The starting design is a nanobody modelled against a bacterial protein-tyrosine-phosphatase.

Target sequence: MVKIIFICHGNICRSPMCESVMKELVRREGLENEFVIASAATTTEEIGHDVHRGTKEELRKHDIPFEPRRARQLTRDEYEDWDYIVAMDTENMEDIPYIIGADKEHKVHRLMEYCGENRDVADPWYTGNFAKTYDDVLRGCRALLEKIKNEK

Starting nanobody: QVQLQESGGGLVQAGGSLRLSCTTSGFTDDYGPDSWFRQAPGEEREFVGEIFVGSDRTRYADSVKGRFTISRDNAKNTFYLQMNSLKTEDTAVYYCARTVAVRRGGSYEVEFPWGQGTQVTVSS

The two are predicted to dock like this:
């Protein structure tokens, strides 16, 4: 069982998109029973809010299913529950240690690092560009899935 | 059973200051940050700010940044919202909240209990 949590600022745009895309990727390969996939926020700012409309629209454009869910914050005790803690940007990387403490097992990485790139997934709440965010999310999630499969 | 109770609301003139308190009880874990939210009539509840567990790291909404400060007194199970340079648009019911993680059946359920709220009215 491989356990992955995606993290962004508010858990309404980027990390829910990652969650849905990764779930669909593993489902298409018949691996859905081998994965636990979730998402959470670094902040309380959007707790209880639905996935952003722009994220929903982008997922629908690509025929990616998603279920109703509400934003939540990452919690301190969760560190031990996850094999992969995948952040979107540098702000997330700075915030996560204040939540979970030291990353002793080196679980925390930015999504695009799995593509070998030293860059952030931009926040479409500010950029307005959900399509660009989707492209990054898809590339990152594919690279992460391939890494996991090769370690088996 | 967890409880949060806000106090310290009232009427204040624009430019004035007010300090809200949130007293907590029934919490057995020190999870998640302590947060303040507000809701004006006919509007959705709006994030005001938070203070992270075990540190002095804080975050504020842009509309209050530089005017509001959150602090915590763990000995009294209380955290505070210091509001300075108040504006009429700060008029709202203010709520405190704290994230609580509950493990049930091997999965996390995250809860976000709220207080009852305290009215802040800023007159011109």
């Amino acid at each position: 069982m491989v356990k992955i949590i995606f993290i962004c600022h508010g858990n309404i745009c980027r990390s829910p998109m990652c969650e849905s895309v990764m779930k669909e990727l593993v489902r298409r390969e018949g691996l859905e029973n081998e994965f636990v996939i979730a998402s959470a926020a670094t902040t309380t700012e959007e707790i209880g809010h639905d996935v952003h409309r722009g994220t929903k629209e982008e997922l629908r454009k690509h025929d990616i299913p998603f279920e109703p869910r509400r934003a939540r914050q990452l919690t301190r005790d969760e560190y031990e529950d996850w094999d992969y803690i995948v952040a979107m940007d540098t702000e997330n990387m700075e915030d996560i240690p204040y939540i979970i403490g030291a990353d002793k097992e080196h679980k925390v990485h930015r999504l695009m690092e799995y593509c070998g790139e030293n860059r952030d997934v931009a926040d479409p709440w500010y950029t307005g560009n959900f399509a660009k965010t989707y492209d990054d999310v898809l590339r990152g999630c594919r690279a992460l899935l391939e890494k996991i499969k090769n370690e088996k | 059973q967890v409880q949060l109770q806000e106090s310290g609301g009232g009427l204040v003139q624009a430019g004035g200051s007010l300090r809200l308190s949130c007293t907590t009880s029934g919490f057995t874990d020190d999870y998640g940050p302590d947060s303040w939210f507000r809701q004006a009539p006919g509007e959705e509840r709006e994030f005001v700010g938070e203070i992270f567990v075990g540190s002095d790291r804080t975050r504020y909404a842009d509309s209050v940044k530089g005017r509001f400060t959150i602090s915590r007194d763990n000995a009294k199970n209380t955290f505070y919202l210091q509001m300075n340079s108040l504006k009429t648009e700060d008029t709202a019911v203010y709520y405190c909240a704290r994230t609580v993680a509950v493990r049930r059946g091997g999965s996390y359920e995250v809860e976000f209990p709220w207080g009852q709220g305290t009215q802040v009215t800023v007159s011109s």

Residues are numbered sequentially along each chain, not by an antibody scheme. The binder surrounds the target's T43–E45 loop with residues from all three CDRs and the framework. CDR2 also meets a target helix bearing D95 and Y98, while CDR3 follows the target from R72 to D81.

Every structure and outcome here reflects how a prediction model sees the interface, rather than a laboratory measurement. Each step makes one or two swaps in the baseline, the best design so far.

## Step 1: R59L/F112I

Problem: Binder R59 touches target H9 and T43 and forms salt bridges with E91 and D95. Binder F112 rests against target T44 and I47. Can aliphatic side chains replace both?

Solution: The calculation strongly disfavors the pair and finds no reliable placement for the binder. Lost charge pairing or lost aromatic surface could be responsible. The baseline stays.

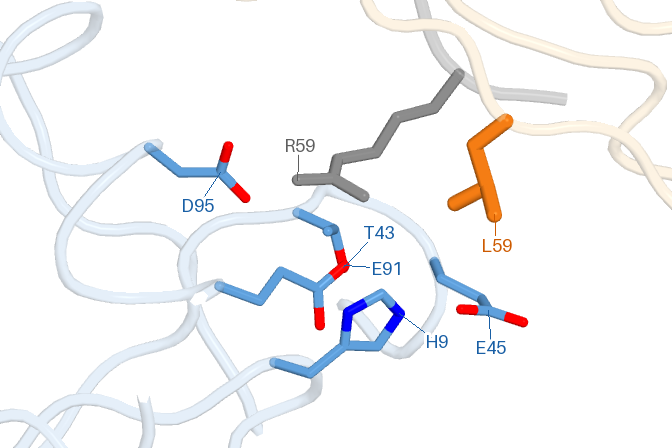
R59L near target H9, T43, E45, E91 and D95, with the old side chain gray, the new one orange and target residues blue. Here and below, any dashes link polar atoms that lie close in one sampled model; some don't hold up in repeat predictions, and the text doesn't count them.

## Step 2: R57N/V110L

Problem: Binder R57 pairs with target D95 and lies against Y98, while binder V110 touches target R72. What follows from a neutral amide at 57 and a larger hydrophobe at 110?

Solution: The variant scores far below the baseline, and its pose is uncertain. Asparagine cannot form the salt bridge, though the leucine may also be at fault.

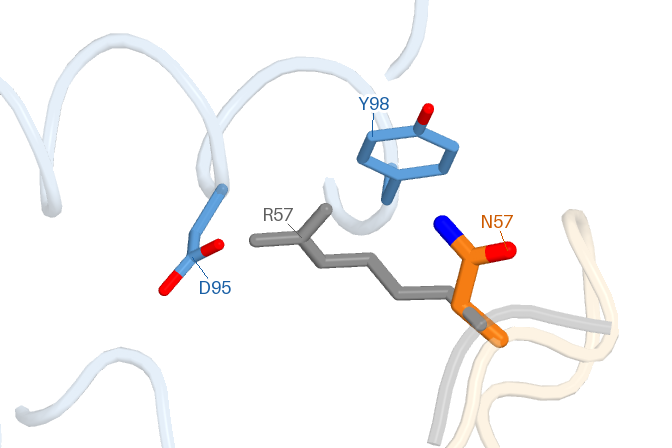
R57N, overlaid on the baseline pose, with target D95 and Y98.

## Step 3: S35L/R57V

Problem: Binder S35, in CDR1, hydrogen-bonds to target T44, and binder R57 meets target D95 and Y98. What if both become hydrophobic?

Solution: This is expected to hurt greatly, and no dependable pose emerges. Neither new side chain can make its predecessor's polar interaction, so either swap could explain the drop.

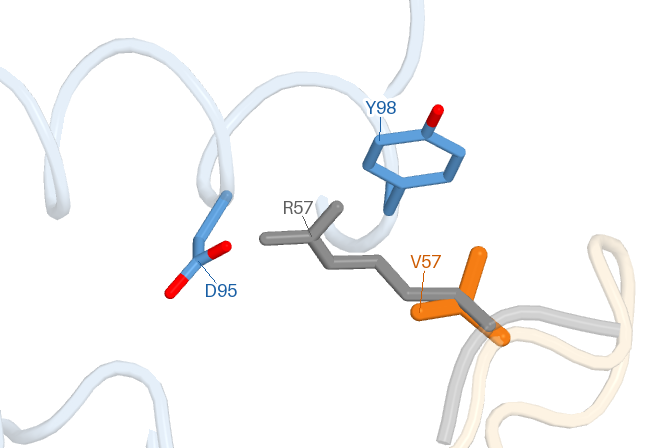
R57V, overlaid on the baseline pose, with target D95 and Y98.

## Step 4: V110I

Problem: Binder V110, in CDR3, sits against target R72. How much does one extra carbon matter?

Solution: The swap scores far below the baseline, leaving no trustworthy pose to inspect. Space here may be tight, which would also fit the leucine result in step 2.

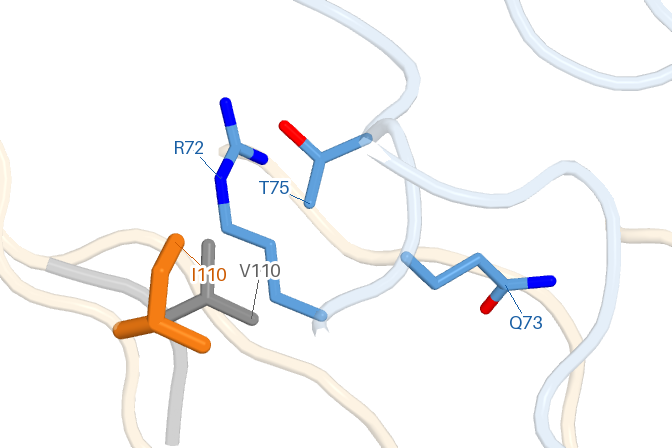
V110I beside target R72, Q73 and T75.

## Step 5: D34V/S55G

Problem: Binder D34, in CDR1, has no consistent target contact, and binder S55, in CDR2, leans on target Y98. What happens when one loses its charge and the other its side chain?

Solution: The calculation strongly favors the pair, and both swaps enter the baseline. V34 still has no consistent contact, and G55 only grazes Y98. Binder R57 gains a salt bridge to target E94 and binder T99 settles against target Q73, although binder P33 leaves target T44. Glycine may let CDR2 sit more comfortably, or valine may steady CDR1; this step cannot separate the two.

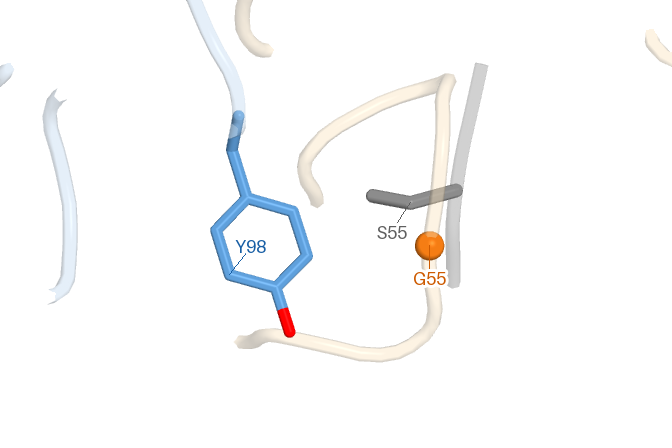
S55G beside target Y98.

## Step 6: E50D/R103H

Problem: Binder E50, in CDR2, touches target T43 and hydrogen-bonds to T44's backbone and side chain. Binder R103, in CDR3, bonds to target D77's backbone and pairs with D81. Will shorter polar residues serve?

Solution: Together they are expected to hurt badly. D50 only brushes T44, and H103 only brushes D77. Both probably lack the reach for the old bonds, and histidine is also mostly uncharged.

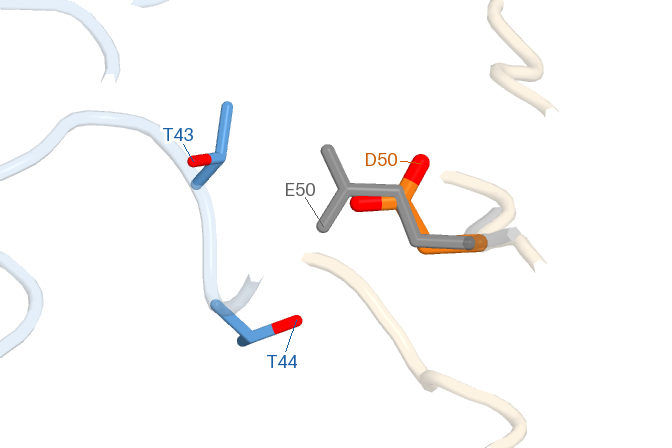
E50D beside target T43 and T44.

## Step 7: G54V

Problem: Binder G54, in CDR2, makes no regular contact with the target. What does adding a branched side chain do?

Solution: The variant scores about level with the baseline, so glycine stays. V54 skims target Y98, while binder R57 and T99 lose some packing against target D95 and Q73, respectively. The position seems to accept valine without profiting from it.

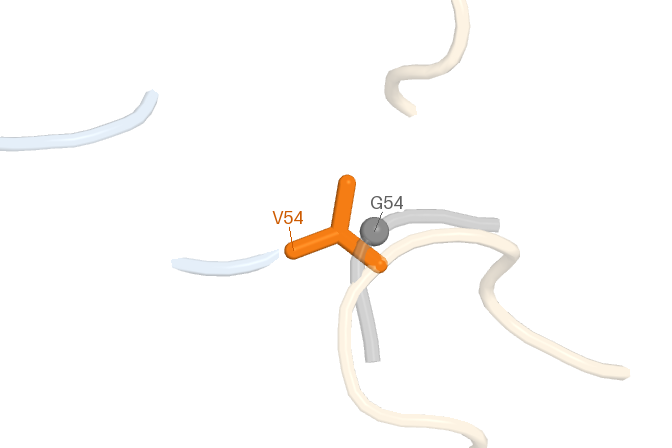
G54V, with no target residue near enough to be drawn.

## Step 8: R57K/Y108L

Problem: Binder R57 now pairs with target E94 and D95 and touches Y98. Binder Y108, in CDR3, hydrogen-bonds to target T75 and rests on E78. How do lysine and leucine compare?

Solution: They score above the baseline and are carried forward. K57 keeps the D95 salt bridge and Y98 contact but gives up E94. L108 lies against D77 and E78, without the T75 bond. Lysine apparently preserves the useful charge pairing, but the contacts do not explain the gain or show which swap supplies it.

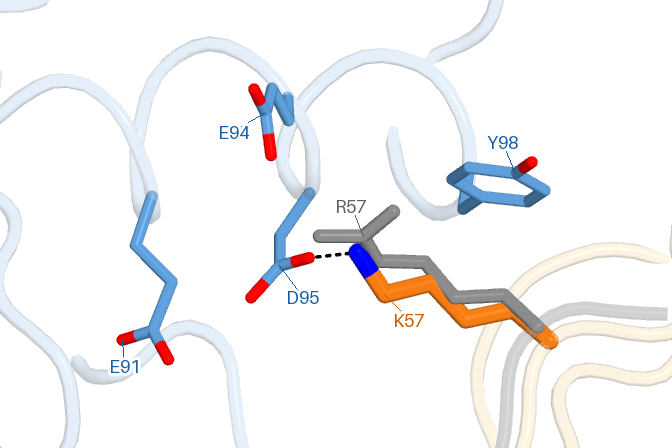
R57K among target E91, E94, D95 and Y98.

## Step 9: T99S/A101R

Problem: In CDR3, binder T99 touches and hydrogen-bonds to target Q73, and binder A101 sits against target T75 and D77. What comes of trimming one and giving the other a long, positive side chain?

Solution: The pair is heavily disfavored by the calculation. S99 keeps the hydrogen bond but loses the packing. R101 reaches target E78 and pairs with D81, while binder R103 loses its bonds to target D77 and D81. The new arginine may simply displace its neighbor, though serine could share the blame.

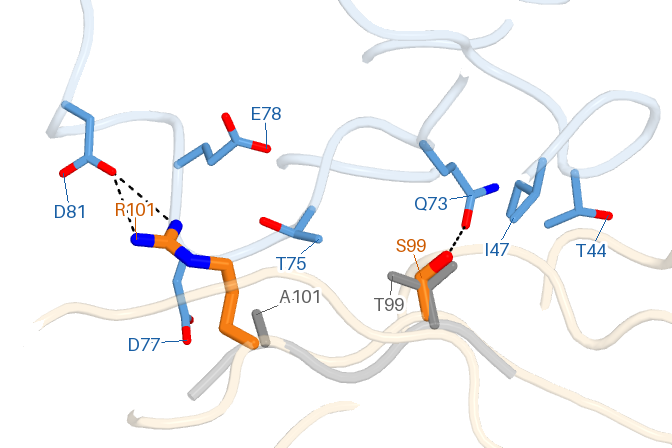
T99S/A101R with nearby target residues, including Q73, T75, D77, E78 and D81.

## Step 10: G55R/R103I

Problem: Binder G55 has no persistent target contact, whereas binder R103 holds target D81 and D77's backbone. What if CDR2 gains an arginine as CDR3 loses one?

Solution: The result scores far below the baseline. R55 pairs with target D95, bonds to E94's backbone and touches Y98, but binder K57 loses Y98 and I103 makes no lasting contact. The new bonds may not repay the loss of R103, or position 55 may need glycine's flexibility.

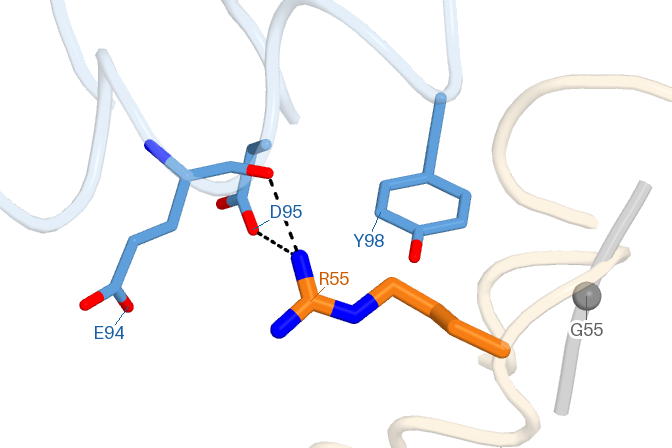
G55R beside target E94, D95 and Y98.

## Step 11: S35Y

Problem: Binder S35 hydrogen-bonds to target T44. Can tyrosine, which also carries a hydroxyl, take over?

Solution: The calculation strongly disfavors it and cannot place the binder with confidence. The ring probably crowds the target loop, as leucine may have done in step 3.

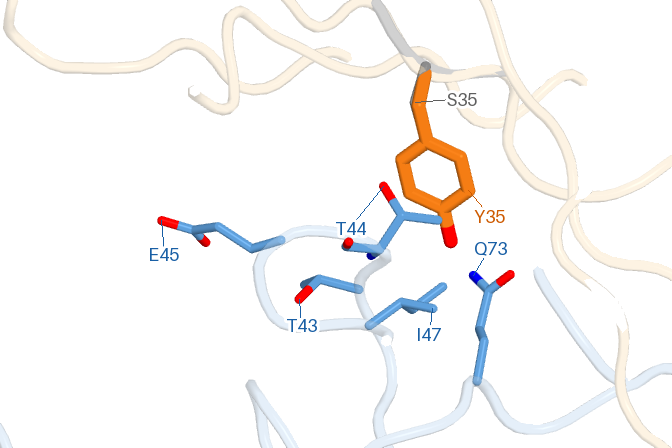
S35Y, overlaid on the baseline pose, with target T43, T44, E45, I47 and Q73.

## Step 12: F112L

Problem: Binder F112, in CDR3, covers target T44 and I47. How does a smaller, nonaromatic hydrophobe fare?

Solution: Leucine is expected to hurt, so phenylalanine stays. L112 keeps I47 but loses T44, although binder S35 and F37 gain packing there. The ring's breadth likely lets it span both target residues.

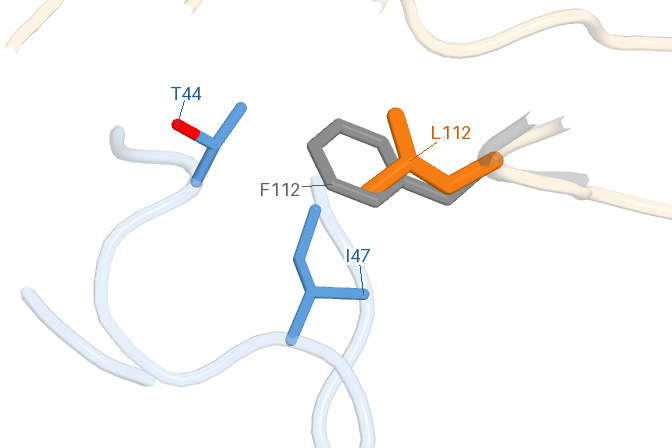
F112L beside target T44 and I47.

## Step 13: G55S/F112L

Problem: Binder G55 has no regular target partner, and binder F112 touches target T44 and I47. What happens when the original serine returns alongside the leucine swap?

Solution: This version scores far below the baseline, with no reliable pose. Because F112L alone costs less, serine appears to add a penalty in this setting, suggesting that glycine contributes to the gain in step 5.

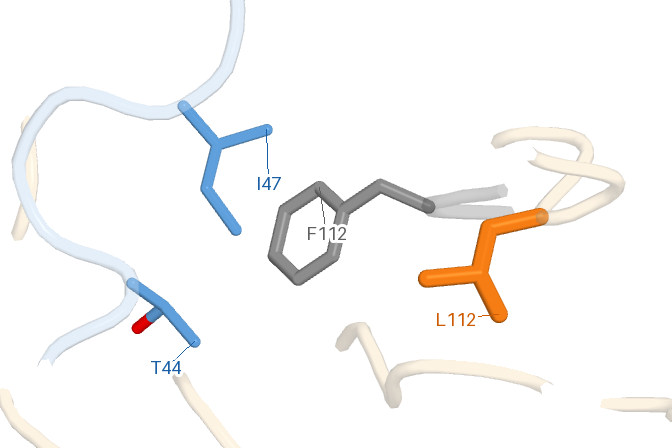
F112L, overlaid on the baseline pose, with target T44 and I47.

## Step 14: Y31D/T99Y

Problem: Binder Y31, in CDR1, lies against target R76, I99 and G101, while binder T99 hydrogen-bonds to target Q73. What is the effect of removing one ring and adding another?

Solution: The calculation disfavors the exchange. Binder Y99 touches target I47, Q73 and T75 and bonds to Q73's backbone. However, D31 has no stable contact, and binder G32 loses its backbone hydrogen bond to target Y98. Loosening CDR1 plausibly outweighs the new contacts, though neither swap is tested alone.

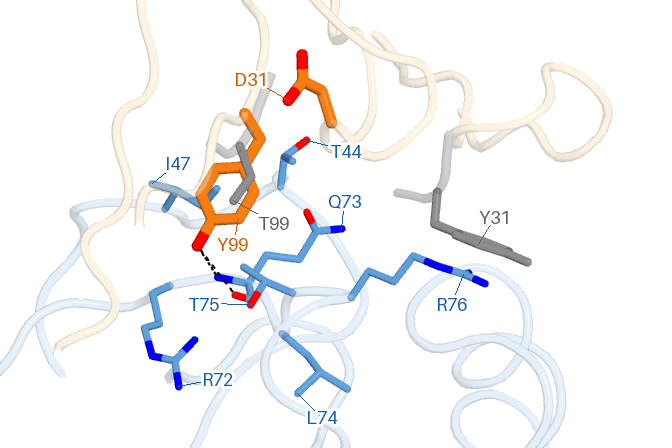
Y31D/T99Y with nearby target residues, including I47, Q73, T75 and R76.

## Step 15: F52Y

Problem: Binder F52, in CDR2, rests against target Y98. What does adding a hydroxyl to its ring change?

Solution: Tyrosine is favored by the calculation and joins the baseline. Y52 keeps Y98, also touches target D95 and I99, and hydrogen-bonds to target T42's backbone. The gain likely comes from linking the target's loop and helix while preserving the aromatic contact.

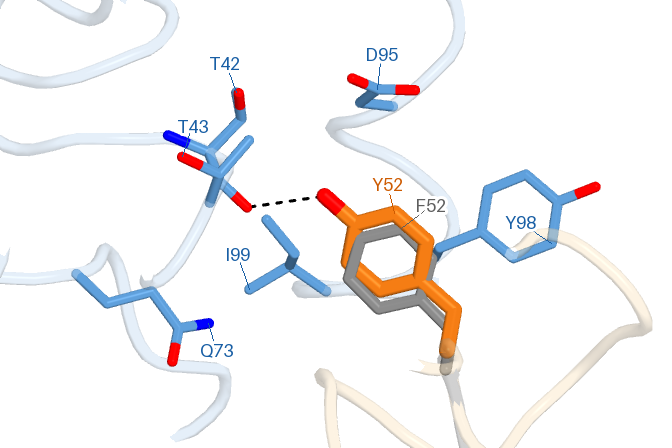
F52Y among target T42, T43, Q73, D95, Y98 and I99.

## What the predictions favor

The best design overall carries D34V/F52Y/S55G/R57K/Y108L. It scores far above the start, and its interface is predicted with confidence.

Final nanobody: QVQLQESGGGLVQAGGSLRLSCTTSGFTDDYGPVSWFRQAPGEEREFVGEIYVGGDKTRYADSVKGRFTISRDNAKNTFYLQMNSLKTEDTAVYYCARTVAVRRGGSLEVEFPWGQGTQVTVSS

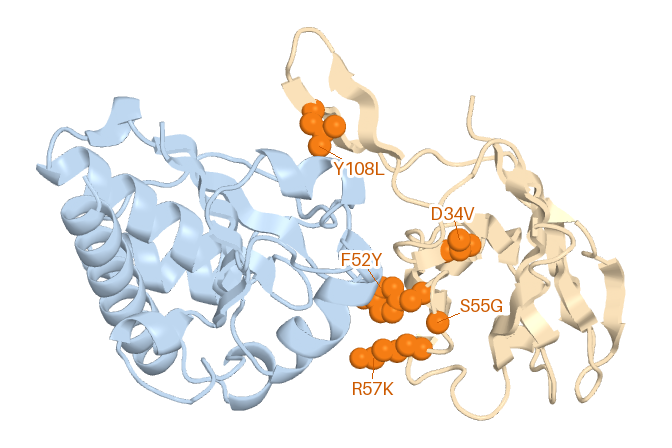
The whole final complex, with the target pale blue, the binder pale orange and side chains that differ from the start as orange spheres.

Around target T44, the predictions favor a small hydrogen-bonding serine at binder position 35, a broad aromatic ring at 112 and probably glutamate's reach at 50. Tyrosine at binder position 52 connects this loop to the helix bearing target Y98.

The target's acidic patches appear to suit positive side chains: binder K57 and R59 facing target D95, and binder R103 facing target D81. The favored design also has an aromatic residue at 31, compact residues at 99 and 101, flexible glycine at 55, valine at 34 and leucine at 108. The evidence for these comes from paired swaps, so their individual roles are less certain.

The predictions argue against enlarging binder S35 or V110, removing the ring at 112, or neutralizing the positive residues that face the target's acids. They also disfavor the variants that gain new contacts while breaking established ones at binder R103 or along CDR1.